The target was a bacterial protein containing a DUF1844 domain.

Target sequence: MTEDCPDKKPKLVIDSDWKQQVEREKQQMEEELKRSFERKTDLPPADFMLHCASLGTQALILMGALAHPETGQYVVDLEQARFLIDTIEVLQAKTKGNLTPEEDQSLKNLLGDLKVEWVRALNRPAPAGGK

The site lay across helices and adjoining loops of the target. It offered nonpolar side chains such as Leu50, Ile61, Leu66 and Leu110, acids such as Asp42, Asp47, Glu102 and Asp113, and small polar residues such as Ser54 and Thr57. The binder was a helical miniprotein of 70 residues.

Starting binder sequence: ESYYRRLLRSREVRRILRPDLRYTFALASGGPPREEAIERLLDQIEESEDEAVVEAFFRSFEEHIRKWLQ

Computed backbone of the complex, before any changes:
């Protein structure tokens, strides 16, 4: 019962020094995170319509409308293509009233074109792959 | 020949689209694609006989392209 009993006296000086040390370590960590997050990238700034365009392009590839750019092969996965189209529709619903008129119209047009292509993909013979 | 198909013949439009397509493939694959893969995608869209494909590709990028050209 030796070490547990001594009141570790709260000293104002110790509390002040401890708080300063913790704050400096926090600031150092925040600066390290900020530097890591500021690394140069070839990627554009995040943008809502860019993200929707990305999903739409992936859906076109999975509908077999475009060959996969890395392999040069056509693939068809209509279940995943439909999921991507549905995801864009969820994003449209969740952003209702918060889009510019230009964004709203572009999103409507994108979805319309993707759905037309999806119906065409249902009627398209499966590609032979990679040819 | 559609308006969007003619845009893909512009080196400036392709230059604008490359970062957007890197973003697309970074999301899908977890890493940046090779530049040759991006150029192959753009060539496919330019050569596609399915105008719905060409239009679907461009509609979501159109506002971005206009901002950079202006």
């Amino acid at each position: 019962m030796t070490e547990d009993c001594p009141d570790k006296k709260p000293k104002l000086v110790i509390d002040s020094d401890w708080k300063q040390q913790v704050e400096r370590e926090k600031q150092q960590m925040e600066e390290e995170l900020k530097r890591s997050f500021e690394r140069k990238t070839d990627l554009p700034p995040a943008d809502f319509m860019l993200h929707c365009a990305s999903l739409g392009t992936q859906a076109l590839i999975l509908m077999g409308a475009l060959a996969h750019p890395e392999t040069g092969q056509y693939v068809v996965d209509l279940e995943q293509a439909r999921f991507l189209i549905d995801t864009i529709e969820v994003l449209q619903a969740k952003t209702k009233g918060n889009l510019t008129p230009e964004e709203d119209q572009s999103l409507k047009n994108l979805l319309g074109d993707l759905k037309v292509e999806w119906v065409r993909a249902l009627n398209r013979p499966a590609p032979a792959g990679g040819k | 020949e559609s308006y969007y198909r003619r845009l893909l013949r512009s080196r400036e439009v392709r230059r604008i689209l490359r970062p957007d397509l890197r973003y697309t493939f970074a999301l899908a694959s977890g890493g940046p694609p090779r530049e040759e893969a991006i150029e192959r995608l753009l060539d496919q869209i330019e050569e596609s006989e399915d105008e719905a494909v060409v239009e679907a590709f461009f509609r979501s990028f159109e506002e971005h392209i206009r901002k950079w050209l202006q």

Nothing here was measured in an experiment; all structures and binding effects were computational predictions. Each mutant was made from, and compared with, the best design so far, called the template. The starting design could not be placed reliably on the target, so its contacts were unknown.

The first mutant, D50E, lengthened an acidic side chain in a binder loop. Under D50E, predicted affinity for the target held steady, and the change was not kept. The binder's Glu50 formed a salt bridge with target Arg124 but also lay near target Glu117, so attraction and repulsion may have cancelled.

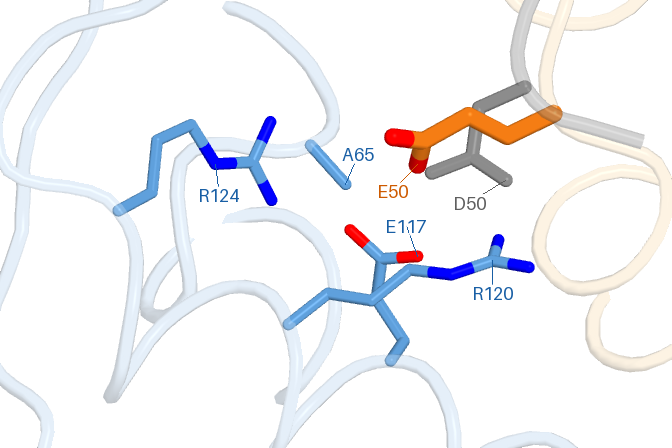
D50E is shown with the old side chain in gray, the new one in orange, and target Ala65, Glu117, Arg120 and Arg124 in blue. The close-ups each come from a single predicted structure, whose polar contacts are dashed; some don't hold up in repeat predictions, and the text doesn't count them.

Q44E/I45F placed a negative charge and an aromatic ring side by side in the binder's third helix. In this binder, the pair reduced predicted binding and was dropped. The mutant had no dependable bound structure, and the loss could not be assigned to either change.

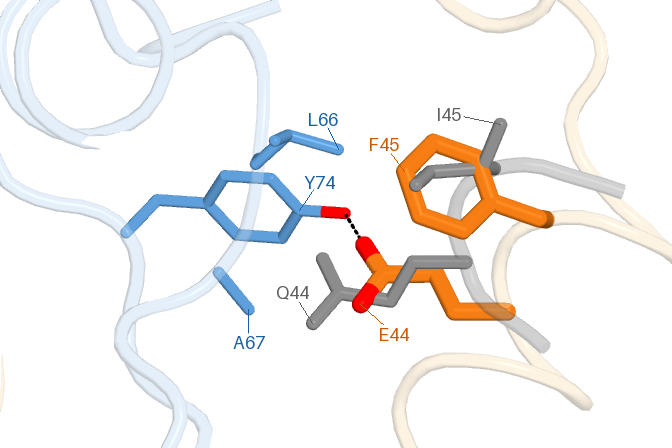
Q44E/I45F is shown with target Leu66, Ala67 and Tyr74.

R34Q exchanged a positive charge in a binder loop for a neutral amide. Against the template, its computed binding was judged equivalent, so Arg34 stayed. The binder's placement remained too uncertain to interpret.

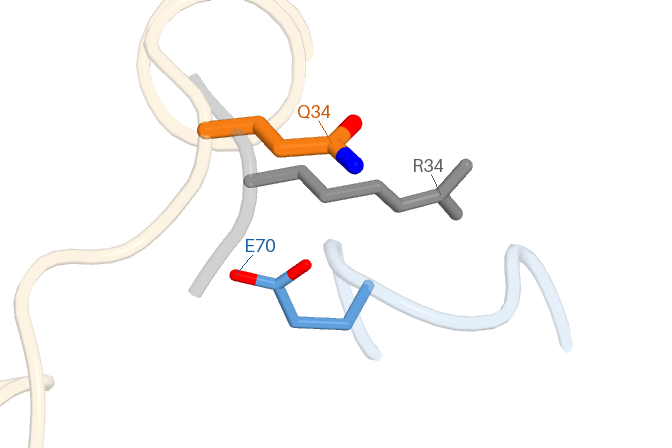
R34Q is shown with target Glu70.

F57Y added a hydroxyl to a ring in the binder's fourth helix. Under F57Y, predicted affinity went down, and Phe57 was retained. Burying a hydroxyl without a hydrogen-bond partner is generally costly, but there were no reliable contacts to test that explanation.

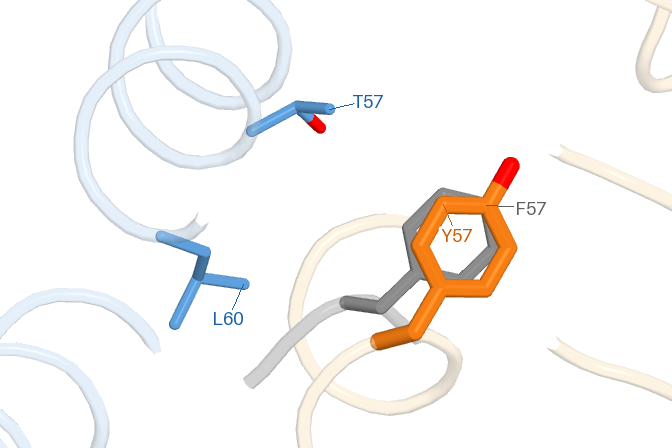
F57Y is shown with target Thr57 and Leu60.

I45M replaced a branched side chain in the binder's third helix with a flexible one, also nonpolar. It did not appreciably alter predicted binding and was set aside. The model again left the binder's position unresolved.

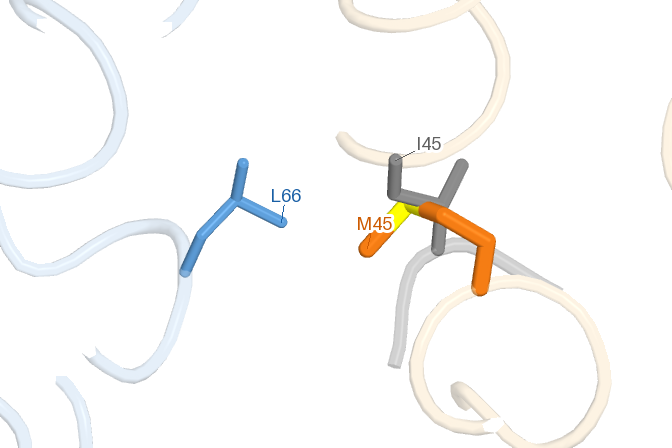
I45M is shown with target Leu66.

E55D shortened an acid in the binder's fourth helix. The mutant's computed binding was judged about equal to the template's, and Glu55 stayed. The charge was conserved, and no trustworthy interface emerged.

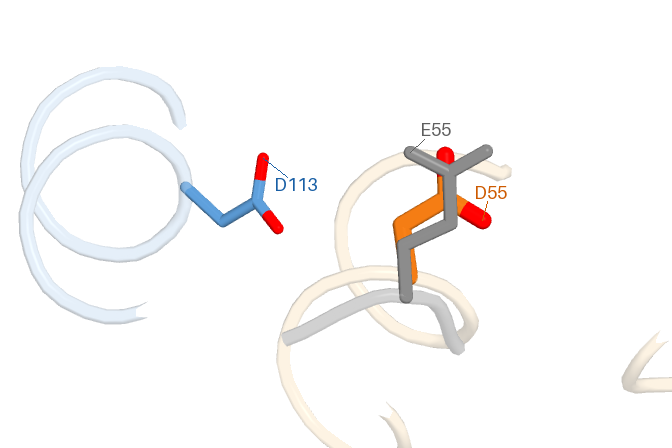
E55D is shown with target Asp113.

D20E lengthened an acid in the binder's second helix. Under D20E, predicted affinity held steady, leaving the starting design as the template. Contacts could not be assigned for this mutant either.

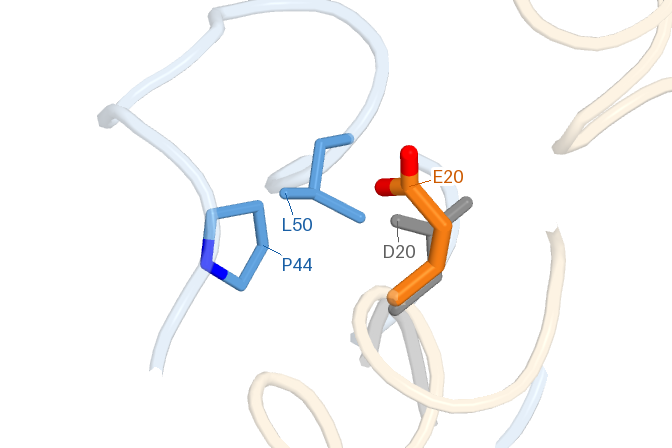
D20E is shown with target Pro44 and Leu50.

L41F/D50N enlarged a nonpolar residue in the binder's third helix and neutralized an acid in the following loop. Together the changes boosted predicted binding, and the mutant became the template. The binder now had a defined placement, with Phe41 resting against target Thr57, Ile61, Leu66 and Pro69, and Asn50 grazing target Glu117, Arg120 and Arg124. A broad ring plausibly suited that largely nonpolar patch, although this mutant alone could not divide the credit.

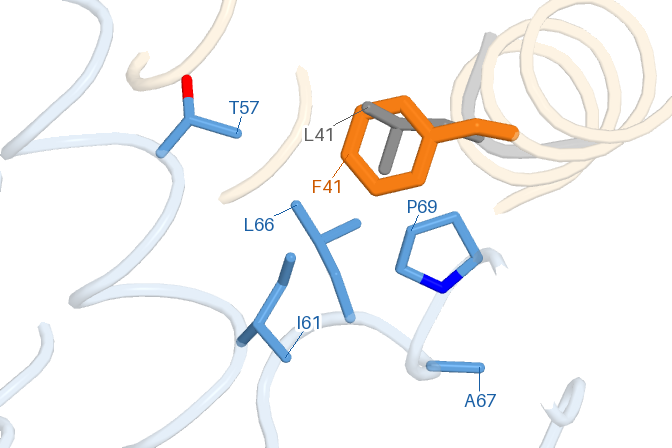
L41F is shown with target Thr57, Ile61, Leu66, Ala67 and Pro69.

F25I removed a ring in the binder's second helix that had leaned on target Pro69. Its computed binding was judged equivalent to the template's, and Phe25 stayed. Ile25 met the same proline, suggesting that this contact did not require an aromatic side chain.

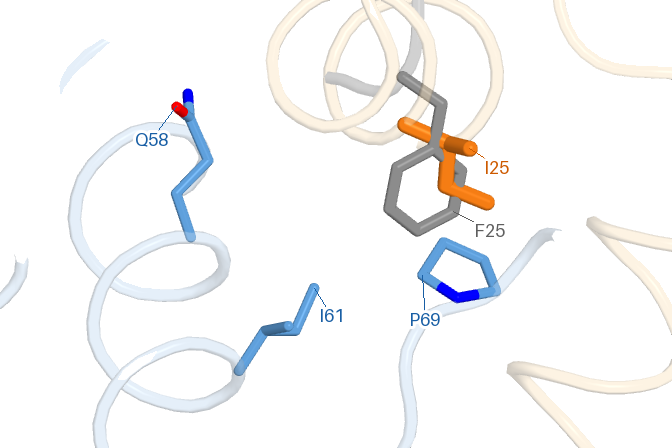
F25I is shown with target Gln58, Ile61 and Pro69.

E63V replaced an acid in the binder's fourth helix that had lain against target Glu102 and Glu103. Under E63V, predicted affinity went up, and the change joined the template. Val63 kept the contact with Glu102, while binder Arg59 gained a backbone hydrogen bond to target Ser106. Taking a negative charge away from an acidic surface probably let the helix settle more comfortably.

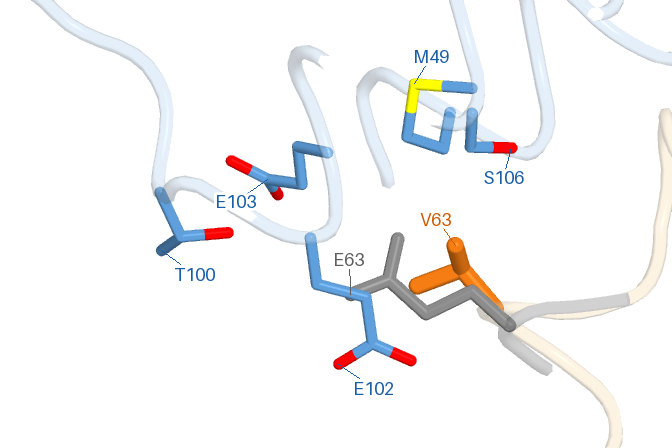
E63V is shown with target Met49, Thr100, Glu102, Glu103 and Ser106.

A52G removed the methyl group from a residue in the binder's fourth helix that had only brushed target Arg120. It left predicted binding essentially unaltered and was not kept. Gly52 made faint contact with target Glu117 and Arg120, and binder Asn50 gained a hydrogen bond to Glu117. However, binder Glu55 approached the like charge of target Asp113, and binder Arg22 and Ala56 lost their packing against target Asp42 and Asp113, respectively. These shifts may have balanced out.

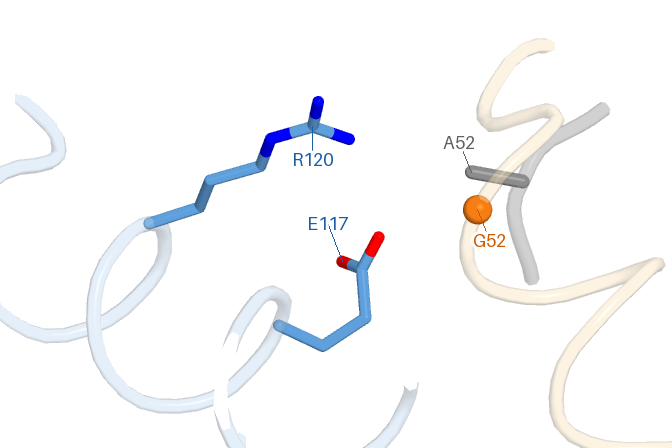
A52G is shown with target Glu117 and Arg120.

R59Y put an aromatic ring in the binder's fourth helix. Arg59 had formed a salt bridge with target Asp113, a backbone hydrogen bond to target Ser106, and both packing and a hydrogen bond with target Asn109. Against the template, the mutant's computed binding was judged worse, so Arg59 stayed. Tyr59 lay against target Asn109 and Leu110 without those polar bonds. Binder Asn50 gained a hydrogen bond to target Glu117, but binder Glu55 came close to Asp113. The ring apparently could not substitute for a positive charge on this acidic stretch.

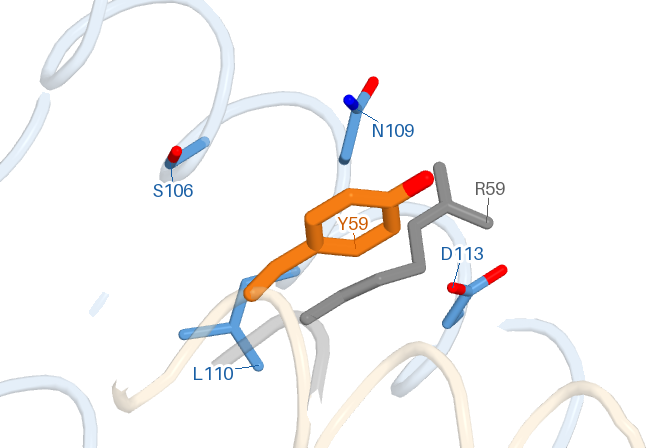
R59Y is shown with target Ser106, Asn109, Leu110 and Asp113.

F41L restored the binder's original leucine where the ring had covered target Thr57, Ile61, Leu66 and Pro69. Under F41L, predicted affinity went down, and Phe41 was retained. Leu41 lost Ile61 and only skimmed the others, and binder Arg59 lost its bond to target Ser106. New contacts from binder Ala37 and Arg40 to the target loop around Pro69 did not compensate. Because Asn50 remained in place, this mutant isolated the value of Phe41, which likely came from filling the patch more fully.

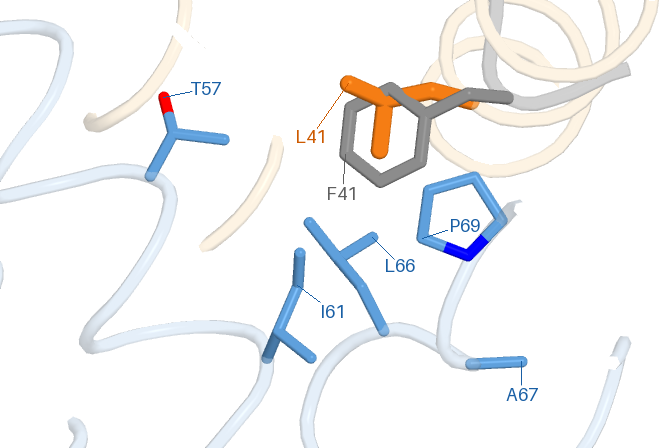
F41L is shown with target Thr57, Ile61, Leu66, Ala67 and Pro69.

S60G removed a small polar side chain in the binder's fourth helix that had pressed against target Ala53. In this binder, S60G boosted predicted binding greatly, and the mutant became the template. Gly60 made only light contact with target Met49, Ala53 and Leu110, while binder Arg59 gained packing against Leu110. Binder Ala56 lost its contact with target Asp113, and binder Glu55 drew near that acid. Glycine usually destabilizes a helix, but here it may have relieved crowding or avoided burying a hydroxyl. The contacts alone did not explain so large a gain.

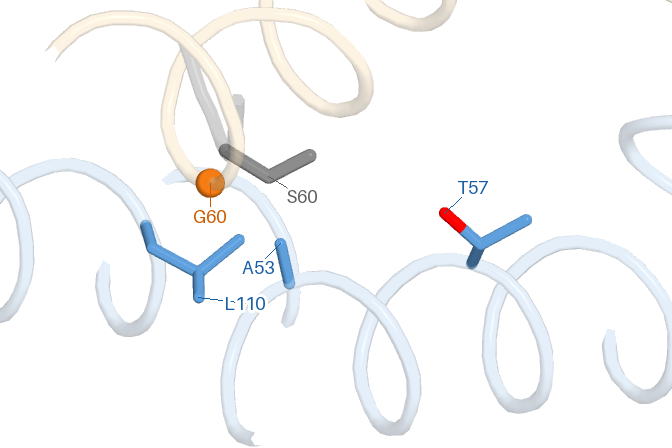
S60G is shown with target Ala53, Thr57 and Leu110.

P19E replaced a proline in the binder's second helix that had rested on target Pro44. Its computed binding was judged better than the template's, and the change was carried forward. Glu19 scarcely reached Pro44, but binder Ala26 and Leu27 gained packing against target Leu43 and His51, respectively, and binder Arg40 hydrogen-bonded to the backbone of target Pro69. The benefit therefore seemed indirect: releasing proline's backbone constraint may have let the helix seat better.

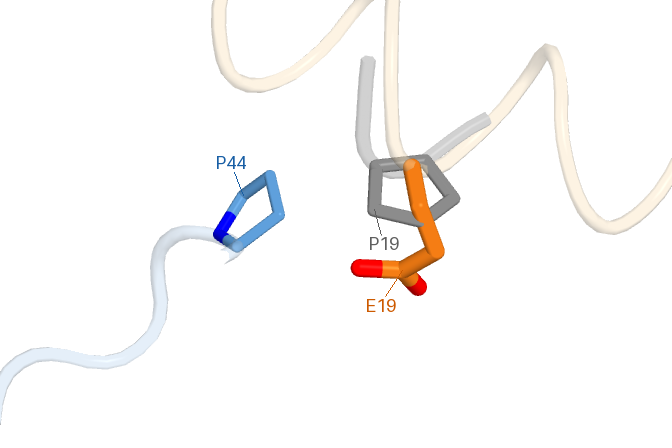
P19E is shown with target Pro44.

D20A trimmed the neighbouring binder acid, which had lain against target Leu50. Under D20A, predicted affinity held steady, and Asp20 stayed. Ala20 only grazed target Leu50 and Ser54. Binder Arg22 lost its hydrogen bond to the backbone of target Asp42, and binder His64 lost its packing against target Asp47. Removing a charge beside a leucine may have offset those losses.

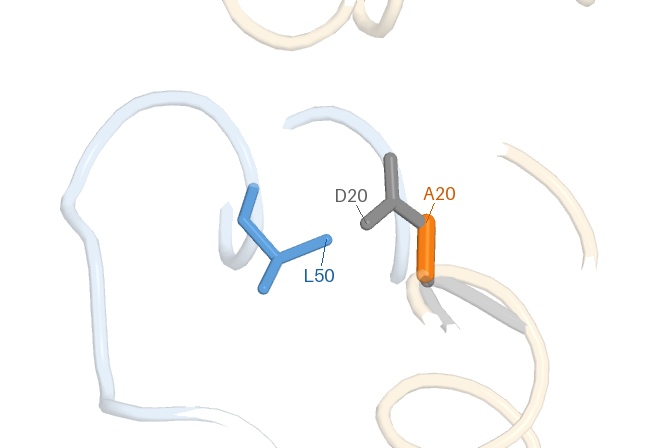
D20A is shown with target Leu50.

R34Q was tested again, now in a template where the binder's Arg34 formed a salt bridge with target Glu70. It did not noticeably alter predicted binding and was not kept. Gln34 retained just a glancing contact with Glu70. The bridge evidently added little, perhaps because water competes well for charges on loops.

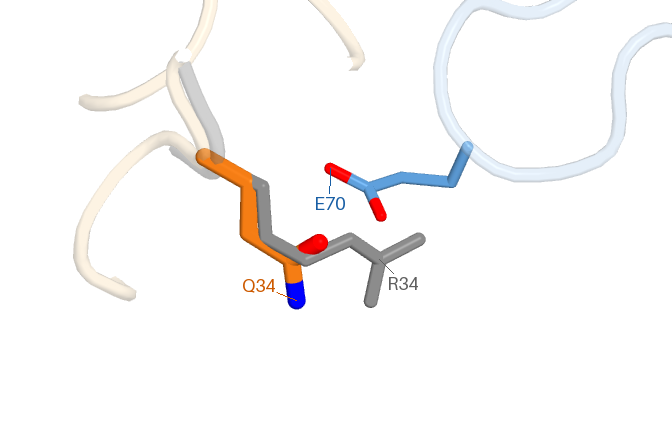
R34Q is shown with target Glu70.

The best design was thus P19E/L41F/D50N/S60G/E63V. It had a confidently modelled interface and was predicted to bind far better than the starting design.

Final binder sequence: ESYYRRLLRSREVRRILREDLRYTFALASGGPPREEAIERFLDQIEESENEAVVEAFFRGFEVHIRKWLQ

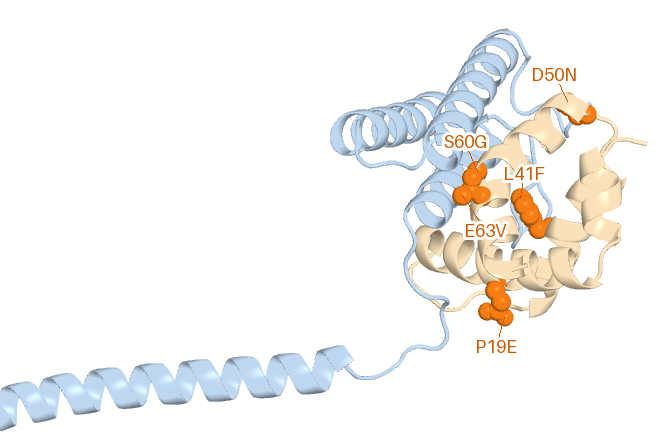
The whole final complex is shown with the target in pale blue, the binder in pale orange, and the side chains that differ from the start as orange spheres.

Against this target, the predictions favored a large aromatic residue at binder position 41, covering the patch around target Ile61 and Leu66, and glycine at position 60, opposite target Ala53. They favored uncharged valine at 63 beside target Glu102, arginine at 59 to pair with target Asp113, and glutamate over proline at 19, probably for reasons of backbone shape.

Other binder residues supported the modelled interface without being varied. Tyr23 lay against target Pro44, Leu50, His51 and Ser54, Thr24 hydrogen-bonded to Ser54, and Phe61 covered Leu50 and Ala53. Binder Arg22 and Lys67 supplied positive partners for target Asp42 and Asp47. Binder positions 20, 25, 34 and 52 tolerated the substitutions tested.

The predictions argued against shrinking the binder's Phe41 to leucine, trading Arg59 for tyrosine, or restoring Pro19, Ser60 or Glu63. F57Y and the pair Q44E/I45F were also disfavored, although they were tested only in the starting design, whose placement was uncertain.